# Mutating a nanobody against a bacterial antibiotic biosynthesis monooxygenase

The target is a bacterial antibiotic biosynthesis monooxygenase, or possibly one domain of it: MLTKAVFATLVAREGKEAEVEVFLRSAKTIIEGEPGTRTWYAVKINSREYGIFDTFDDEKGMQTHLHGRVAEALAAQAPELFSEDPIISTYDILANT

The starting nanobody, numbered sequentially like the target, with no antibody scheme: QVQLVESGGGLVQAGGSLRLSCAASGYTDSIDAMGWFRQAPGKEREGVAAMFLDDDYELYADSVKGRFTISRDKGKNTVYLQMDSLKPEDTATYYCAAIDDEWNPFGFNQWGQGTQVTVSS

The two are predicted to dock like this:
Amino acid sequence: MLTKAVFATLVAREGKEAEVEVFLRSAKTIIEGEPGTRTWYAVKINSREYGIFDTFDDEKGMQTHLHGRVAEALAAQAPELFSEDPIISTYDILANT
Amino acid sequence: QVQLVESGGGLVQAGGSLRLSCAASGYTDSIDAMGWFRQAPGKEREGVAAMFLDDDYELYADSVKGRFTISRDKGKNTVYLQMDSLKPEDTATYYCAAIDDEWNPFGFNQWGQGTQVTVSS
Repeated sequence: MLTKAVFATLVAREGKEAEVEVFLRSAKTIIEGEPGTRTWYAVKINSREYGIFDTFDDEKGMQTHLHGRVAEALAAQAPELFSEDPIISTYDILANT
Repeated sequence: QVQLVESGGGLVQAGGSLRLSCAASGYTDSIDAMGWFRQAPGKEREGVAAMFLDDDYELYADSVKGRFTISRDKGKNTVYLQMDSLKPEDTATYYCAAIDDEWNPFGFNQWGQGTQVTVSS
């Protein structure tokens, strides 16, 4: 049963859009090895903005993801890739299908 | 461990075409993606196009969509960048790059020496 979600908003620096998309594509493989991360979507919102939406069974799975390899790599590359600090918000899931 | 060698750069008039090639050699089993970057004098390096080798997923900078095409030879670790409808602002040193997941799967960590593309008006 899914109970927790994360949404992250990313704004690419001019000229870094392809690198952001590569990062998001590369992250997919790492996430497939995180059983506590139940769903993971990387989306392109517009020419410069991207989002990541993830869902988890519980707080433990969410915290493992937030301290995992993708989160670490995102934080390390953020100064080079993004024009604003990524915005990462956590949520309780009220309903899902 | 992986070596990337670019070729195909040169001088071309605006509206013309060039085809860049990048051959990867050495231990290539862990290459997840290959792509092209460019850097003009006084500017930061920018990504132009990339291809993930397991599913041939392509991505492009907005500034080159519809004009540039990345492709590869199946069975070889060679990628190409077909550059059509070239503009003076495409003038740059073009670098081949790869993601070798033995080192870091999240970013390009193997680089060629670069090839010059000059587009005259």

All structures and outcomes here are computed predictions, and none has been measured in the lab.

1. Q: The binder's Met34 in CDR1 and Asp56 in CDR2 make no steady contact with the target. How would M34V+D56G change the predicted interaction? A: It likely wouldn't change it. Neither Val34 nor Gly56 makes steady contact, which probably explains the indifference. Elsewhere, the binder's Pro105 settles against target Ile30, with no evident benefit. The starting design remains the parent, the best design so far, on which the next candidate is built.

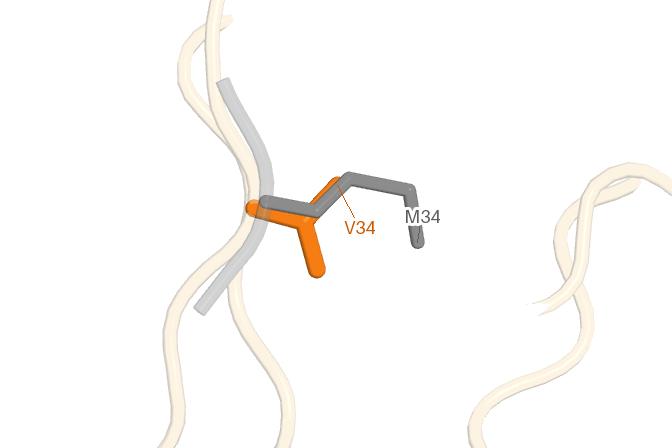
M34V has no target residue near enough to draw; in the close-ups, the old side chain is gray, the new one orange and target residues blue. Throughout, dashed lines are the polar contacts of just the one model drawn; the text goes by what most predictions agree on, which may be fewer bonds.

2. Q: The binder's Tyr57, in CDR2, rests against target Arg25. Compared with the parent, does Y57F improve predicted binding? A: No, predicted binding is on a par. Phe57 lies against Arg25 just as the tyrosine does, so the hydroxyl seems dispensable. The parent keeps Tyr57.

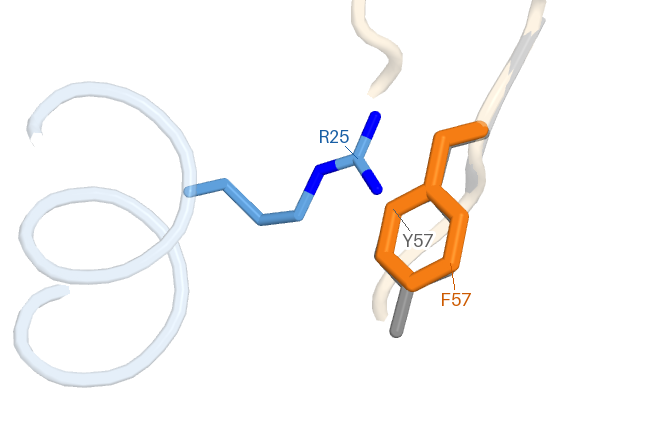
Y57F with target Arg25.

3. Q: The binder's Leu59, also in CDR2, leans on Glu21 and Val22 in a target helix. Is L59D expected to increase affinity? A: No, a large decrease is expected. The candidate finds no reliable binding pose, so its contacts cannot be read. Aspartate would plausibly bring a negative charge close to Glu21 while taking a nonpolar partner away from Val22. Leu59 stays.

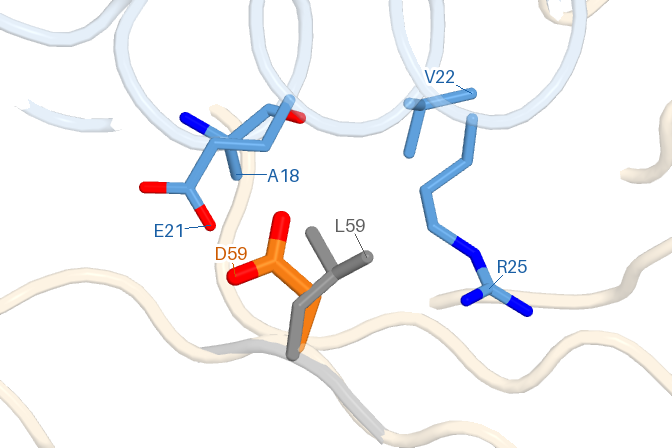
L59D, laid onto the parent's pose, with target Ala18, Glu21, Val22 and Arg25.

4. Q: In the binder's CDR2, Phe52 covers target Val22 and Arg25, and Tyr57 also touches Arg25. Does F52H+Y57F bring about stronger predicted binding? A: No, predicted binding weakens, and the complex has no dependable pose. Since Y57F alone makes little difference, suspicion falls on His52, although it is not tried by itself. Its smaller, more polar ring may be a poorer cover for Val22 and the hydrocarbon stem of Arg25. Neither mutation is kept.

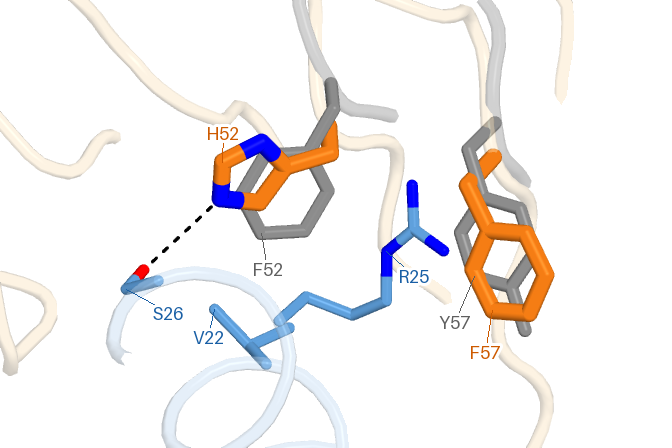
F52H+Y57F with target Val22, Arg25 and Ser26.

5. Q: The binder's Asp55, in CDR2, forms a salt bridge with target Arg25. Does D55Y retain, exceed or fall short of the parent's predicted binding? A: It falls far short, and the model cannot place the binder with confidence. A neutral, bulky tyrosine cannot supply the charge that pairs with arginine, so losing the salt bridge is the likely cause. Asp55 stays.

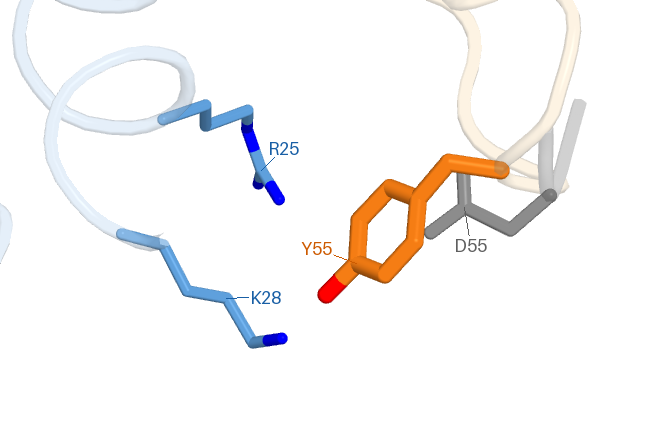
D55Y with target Arg25 and Lys28.

6. Q: The binder's Gly107, in CDR3, has no lasting contact with the target. How would G107K change the predicted interaction? A: It would strengthen it. Lys107 lies along target Gln77 and forms a salt bridge with Glu80, both helical residues. Lysine seems well suited here, with a long stem to pack against one residue and a positive tip to reach the other. This candidate becomes the parent.

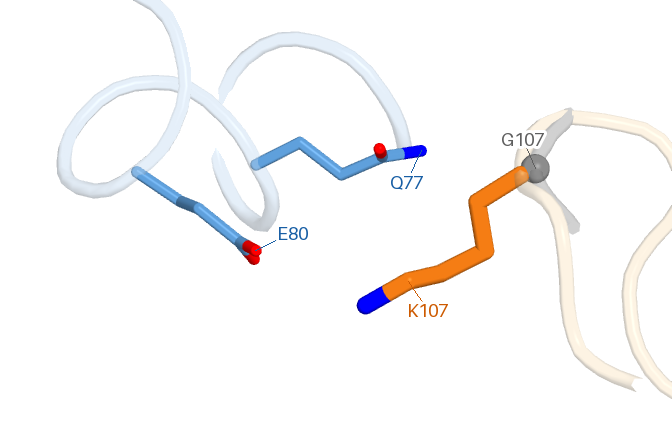
G107K with target Gln77 and Glu80.

7. Q: The binder's Phe52 sits against target Val22 and Arg25. Compared with the new parent, does F52T improve predicted binding? A: No, predicted binding declines. Thr52 only grazes Arg25 and no longer reaches Val22, probably because it is too short to fill the ring's space. The salt bridge from the binder's framework Asp62 to target Lys44 also disappears. New backbone hydrogen bonds, from binder Gly47 to target Gly15 and binder Phe106 to target Gln77, do not make up the difference. Phe52 stays.

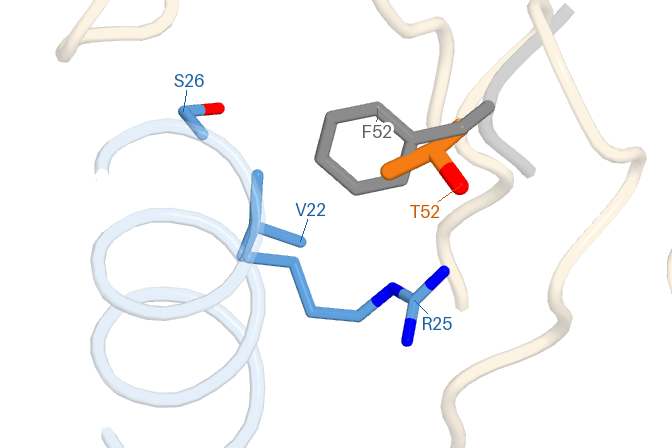
F52T with target Val22, Arg25 and Ser26.

8. Q: The binder's Phe106, in CDR3, nestles among target Phe23, Ser26, Ala27, Ile30, Val70 and Ala73, a largely nonpolar helical patch. Is F106G expected to increase affinity? A: No, little change is expected, a surprise given the loss of a whole ring. Gly106 makes a backbone hydrogen bond to Ser26, replacing the one from the binder's Pro105. That proline now packs against target Ile30 and Ala73 and hydrogen-bonds through its backbone to Gln77. The loop appears to compensate by rearranging. The parent keeps Phe106.

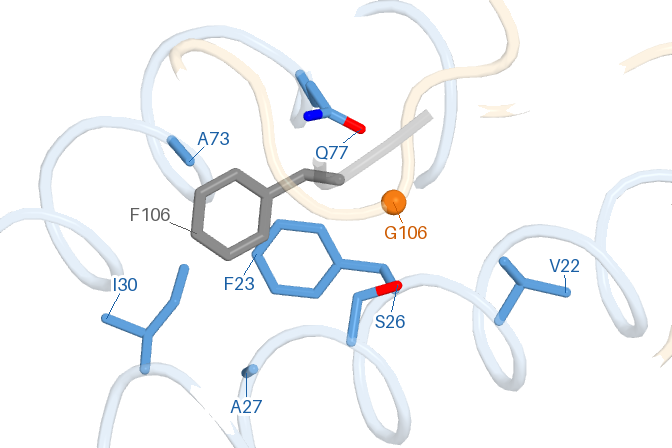
F106G with target Val22, Phe23, Ser26, Ala27, Ile30, Ala73 and Gln77.

9. Q: The binder's Leu59 touches target Glu21 and Val22, while its Phe106 occupies the patch around Phe23 and Ile30. Does L59R+F106W bring about stronger predicted binding? A: No, predicted binding weakens sharply, and no trustworthy pose emerges. Arginine might pair with Glu21, but like aspartate it puts a charge beside nonpolar Val22. Tryptophan might be too bulky for its patch. Neither mutation is tried alone, so the blame cannot be assigned, and both are dropped.

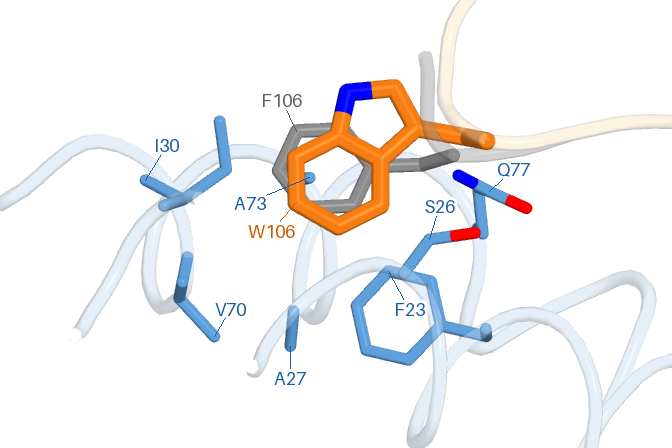
The F106W mutation with target Phe23, Ser26, Ala27, Ile30, Val70, Ala73 and Gln77.

10. Q: The binder's Phe52 packs against target Val22 and Arg25, and its Asp55 pairs with that same arginine. Does F52M+D55Y retain, exceed or fall short of the parent's predicted binding? A: It falls far short. Met52 keeps both contacts, but Tyr55 finds no steady partner, and the bridge from binder Asp62 to target Lys44 is also lost. The binder's Gly47, Tyr57 and Phe106 gain hydrogen bonds to target Gly15, Arg25 and Gln77, respectively, to no avail. D55Y alone is enough for a large predicted loss, so this says little about methionine. The parent is unchanged.

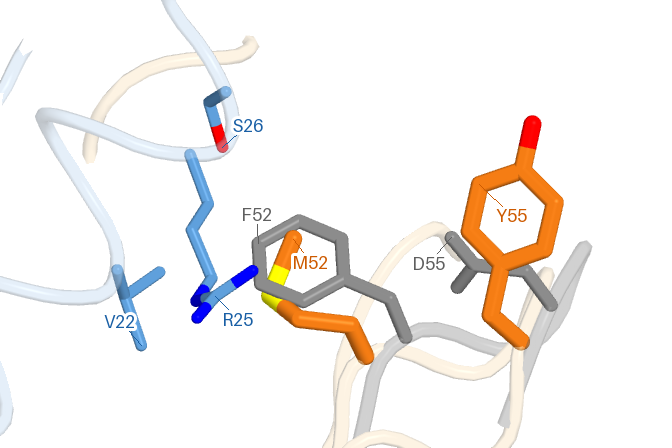
F52M+D55Y with target Val22, Arg25 and Ser26.

11. Q: The ring of the binder's Tyr57 lies against target Arg25. How would Y57S change the predicted interaction? A: It likely wouldn't change it. Ser57 only brushes Arg25, but the binder's Asp54 now forms a salt bridge with that arginine, which may offset the lost packing. With phenylalanine and serine both tolerated, position 57 looks permissive. The parent keeps its tyrosine.

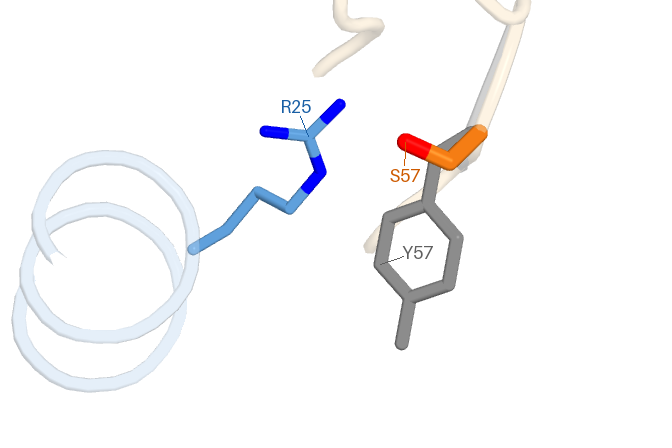
Y57S with target Arg25.

12. Q: The binder's Ile99, in CDR3, lightly touches target Val22 and Ser26. Compared with the parent, does I99T improve predicted binding? A: No, predicted binding declines. Thr99 keeps only a faint contact with Val22. Farther off, binder Leu59 loses target Val22 and binder Asp62 loses target Lys44, while the backbone hydrogen bond between binder Gly47 and target Gly15 appears. Isoleucine's nonpolar bulk may help seat the binder on the helix, doing more than its light contacts suggest. Ile99 stays.

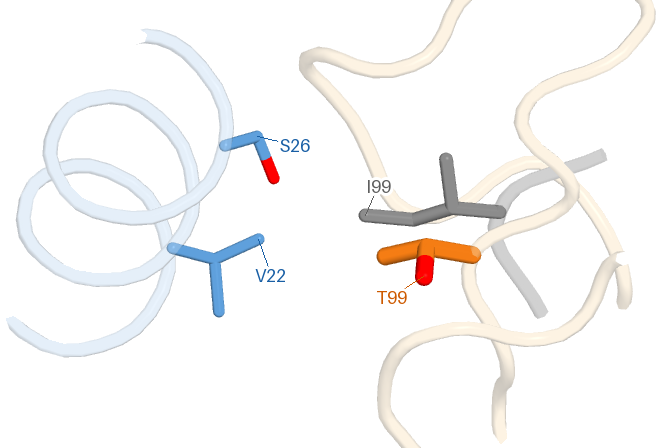
I99T with target Val22 and Ser26.

13. Q: The binder's Ala33, in CDR1, makes no consistent contact with the target. Is A33V expected to increase affinity? A: Yes, an increase is expected. Val33 just reaches target Val22 and Ser26. The contacts are light, but valine's extra methyl groups may fill a gap at the same stretch of helix that the binder's Phe52 and Ile99 approach. This candidate becomes the parent, carrying A33V+G107K.

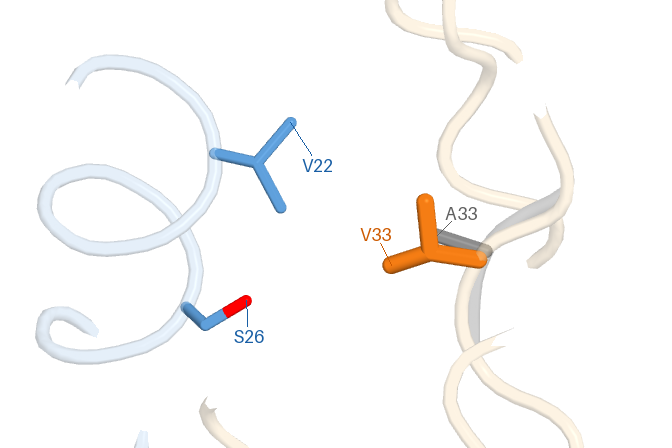
A33V with target Val22 and Ser26.

14. Q: In this parent, the binder's Phe52 spans target Val22, Arg25 and Ser26. Does F52V bring about stronger predicted binding? A: No, predicted binding weakens greatly. Val52 holds on to Arg25 alone. Valine is nonpolar, so that property by itself seems insufficient here: as with threonine, a short, branched side chain apparently cannot span the surface that the ring covers. Phe52 stays.

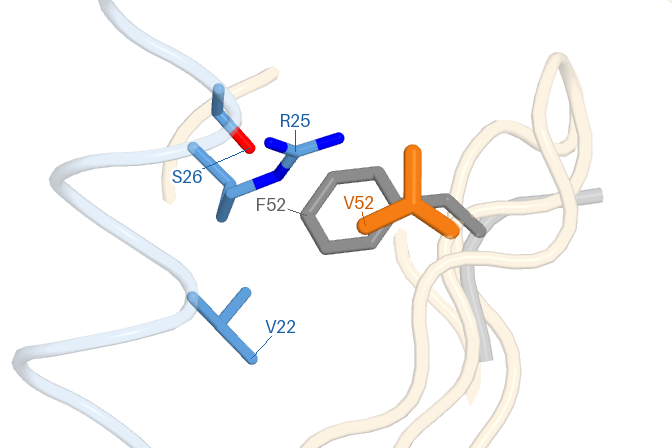
F52V with target Val22, Arg25 and Ser26.

15. Q: In the binder's CDR3, Trp103 has no steady target contact, while Phe106 touches target Phe23, Ser26, Ala27, Ile30, Val70 and Ala73. Does W103I+F106L retain, exceed or fall short of the parent's predicted binding? A: It exceeds it. Ile103 likewise makes no steady contact. Leu106 keeps all of the ring's partners and adds a backbone hydrogen bond to target Gln77. Binder Pro105 also packs against target Ile30, and the binder's framework Arg45 gains a backbone hydrogen bond to target Lys16. Leucine may fit the patch more comfortably, or Ile103 may help the loop settle; the credit belongs to the pair. Both pass into the new parent.

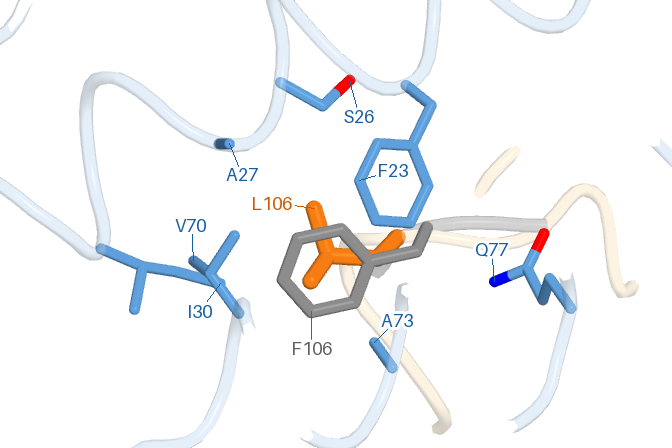
The F106L mutation with target Phe23, Ser26, Ala27, Ile30, Val70, Ala73 and Gln77.

16. Q: The binder's Leu106 fills that same patch and hydrogen-bonds through its backbone to target Gln77. How would L106K change the predicted interaction? A: It would weaken it severely. Lys106 packs only against Ser26, and both the Gln77 bond and the bond from binder Arg45 to target Lys16 vanish. Since glycine is tolerated here in an earlier parent, lost packing is probably not the whole story. A charged side chain is costly to bury and may keep the loop from settling into the nonpolar patch. Leu106 stays.

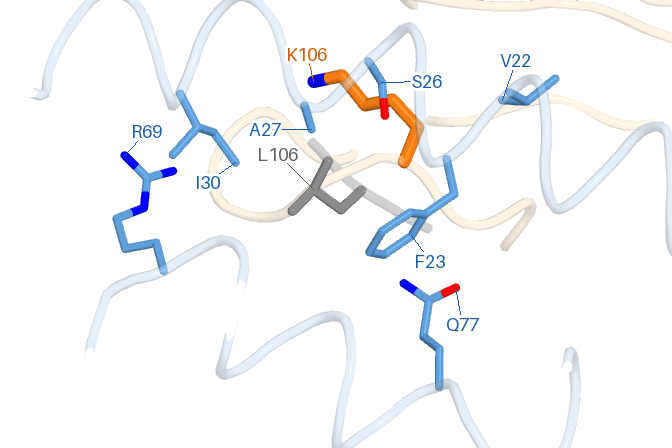
L106K with target Val22, Phe23, Ser26, Ala27, Ile30, Arg69 and Gln77.

The best design overall is candidate 15, carrying A33V+W103I+F106L+G107K. It has a confidently modelled interface and is predicted to bind far better than the starting nanobody.

Its sequence: QVQLVESGGGLVQAGGSLRLSCAASGYTDSIDVMGWFRQAPGKEREGVAAMFLDDDYELYADSVKGRFTISRDKGKNTVYLQMDSLKPEDTATYYCAAIDDEINPLKFNQWGQGTQVTVSS

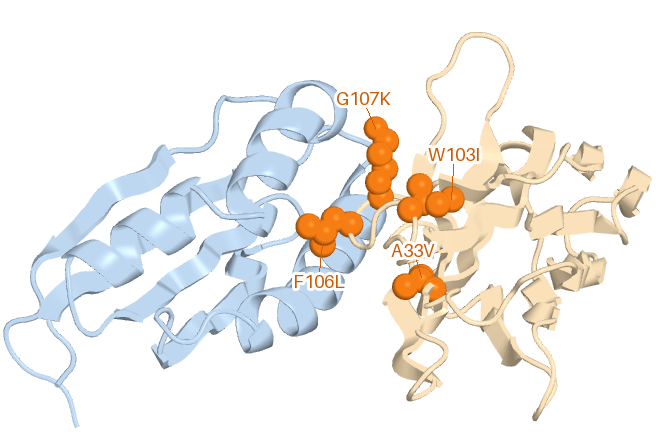
The whole final complex, with the target pale blue, the binder pale orange and the side chains that differ from the start as orange spheres.

So what does this target want from a binder? Around target Val22 and Ser26, the predictions favor close nonpolar cover: a large side chain such as phenylalanine at binder position 52, leucine at 59, isoleucine at 99 and valine at 33. They also favor two charge pairs, binder Asp55 with target Arg25 and binder Lys107 with target Glu80. The patch around target Phe23, Ile30 and Val70 accepts phenylalanine or leucine at binder position 106, or even glycine with Pro105 stepping in, and the best result comes from Leu106 together with Ile103. Binder position 57 is forgiving, and 34 and 56 tolerate the one joint change tried.

Other modelled contacts are never probed by mutation, including binder Phe37 and Phe108 on target Glu19, and the framework salt bridges from binder Glu44 to target Arg13 and binder Asp62 to target Lys44. That last bridge disappears in several candidates with weaker predicted binding, so it may be worth preserving. Above all, the predictions argue against shrinking binder Phe52, making position 99 smaller and polar, trading away the acid at 55, or putting a charge on the nonpolar contacts at 59 and 106.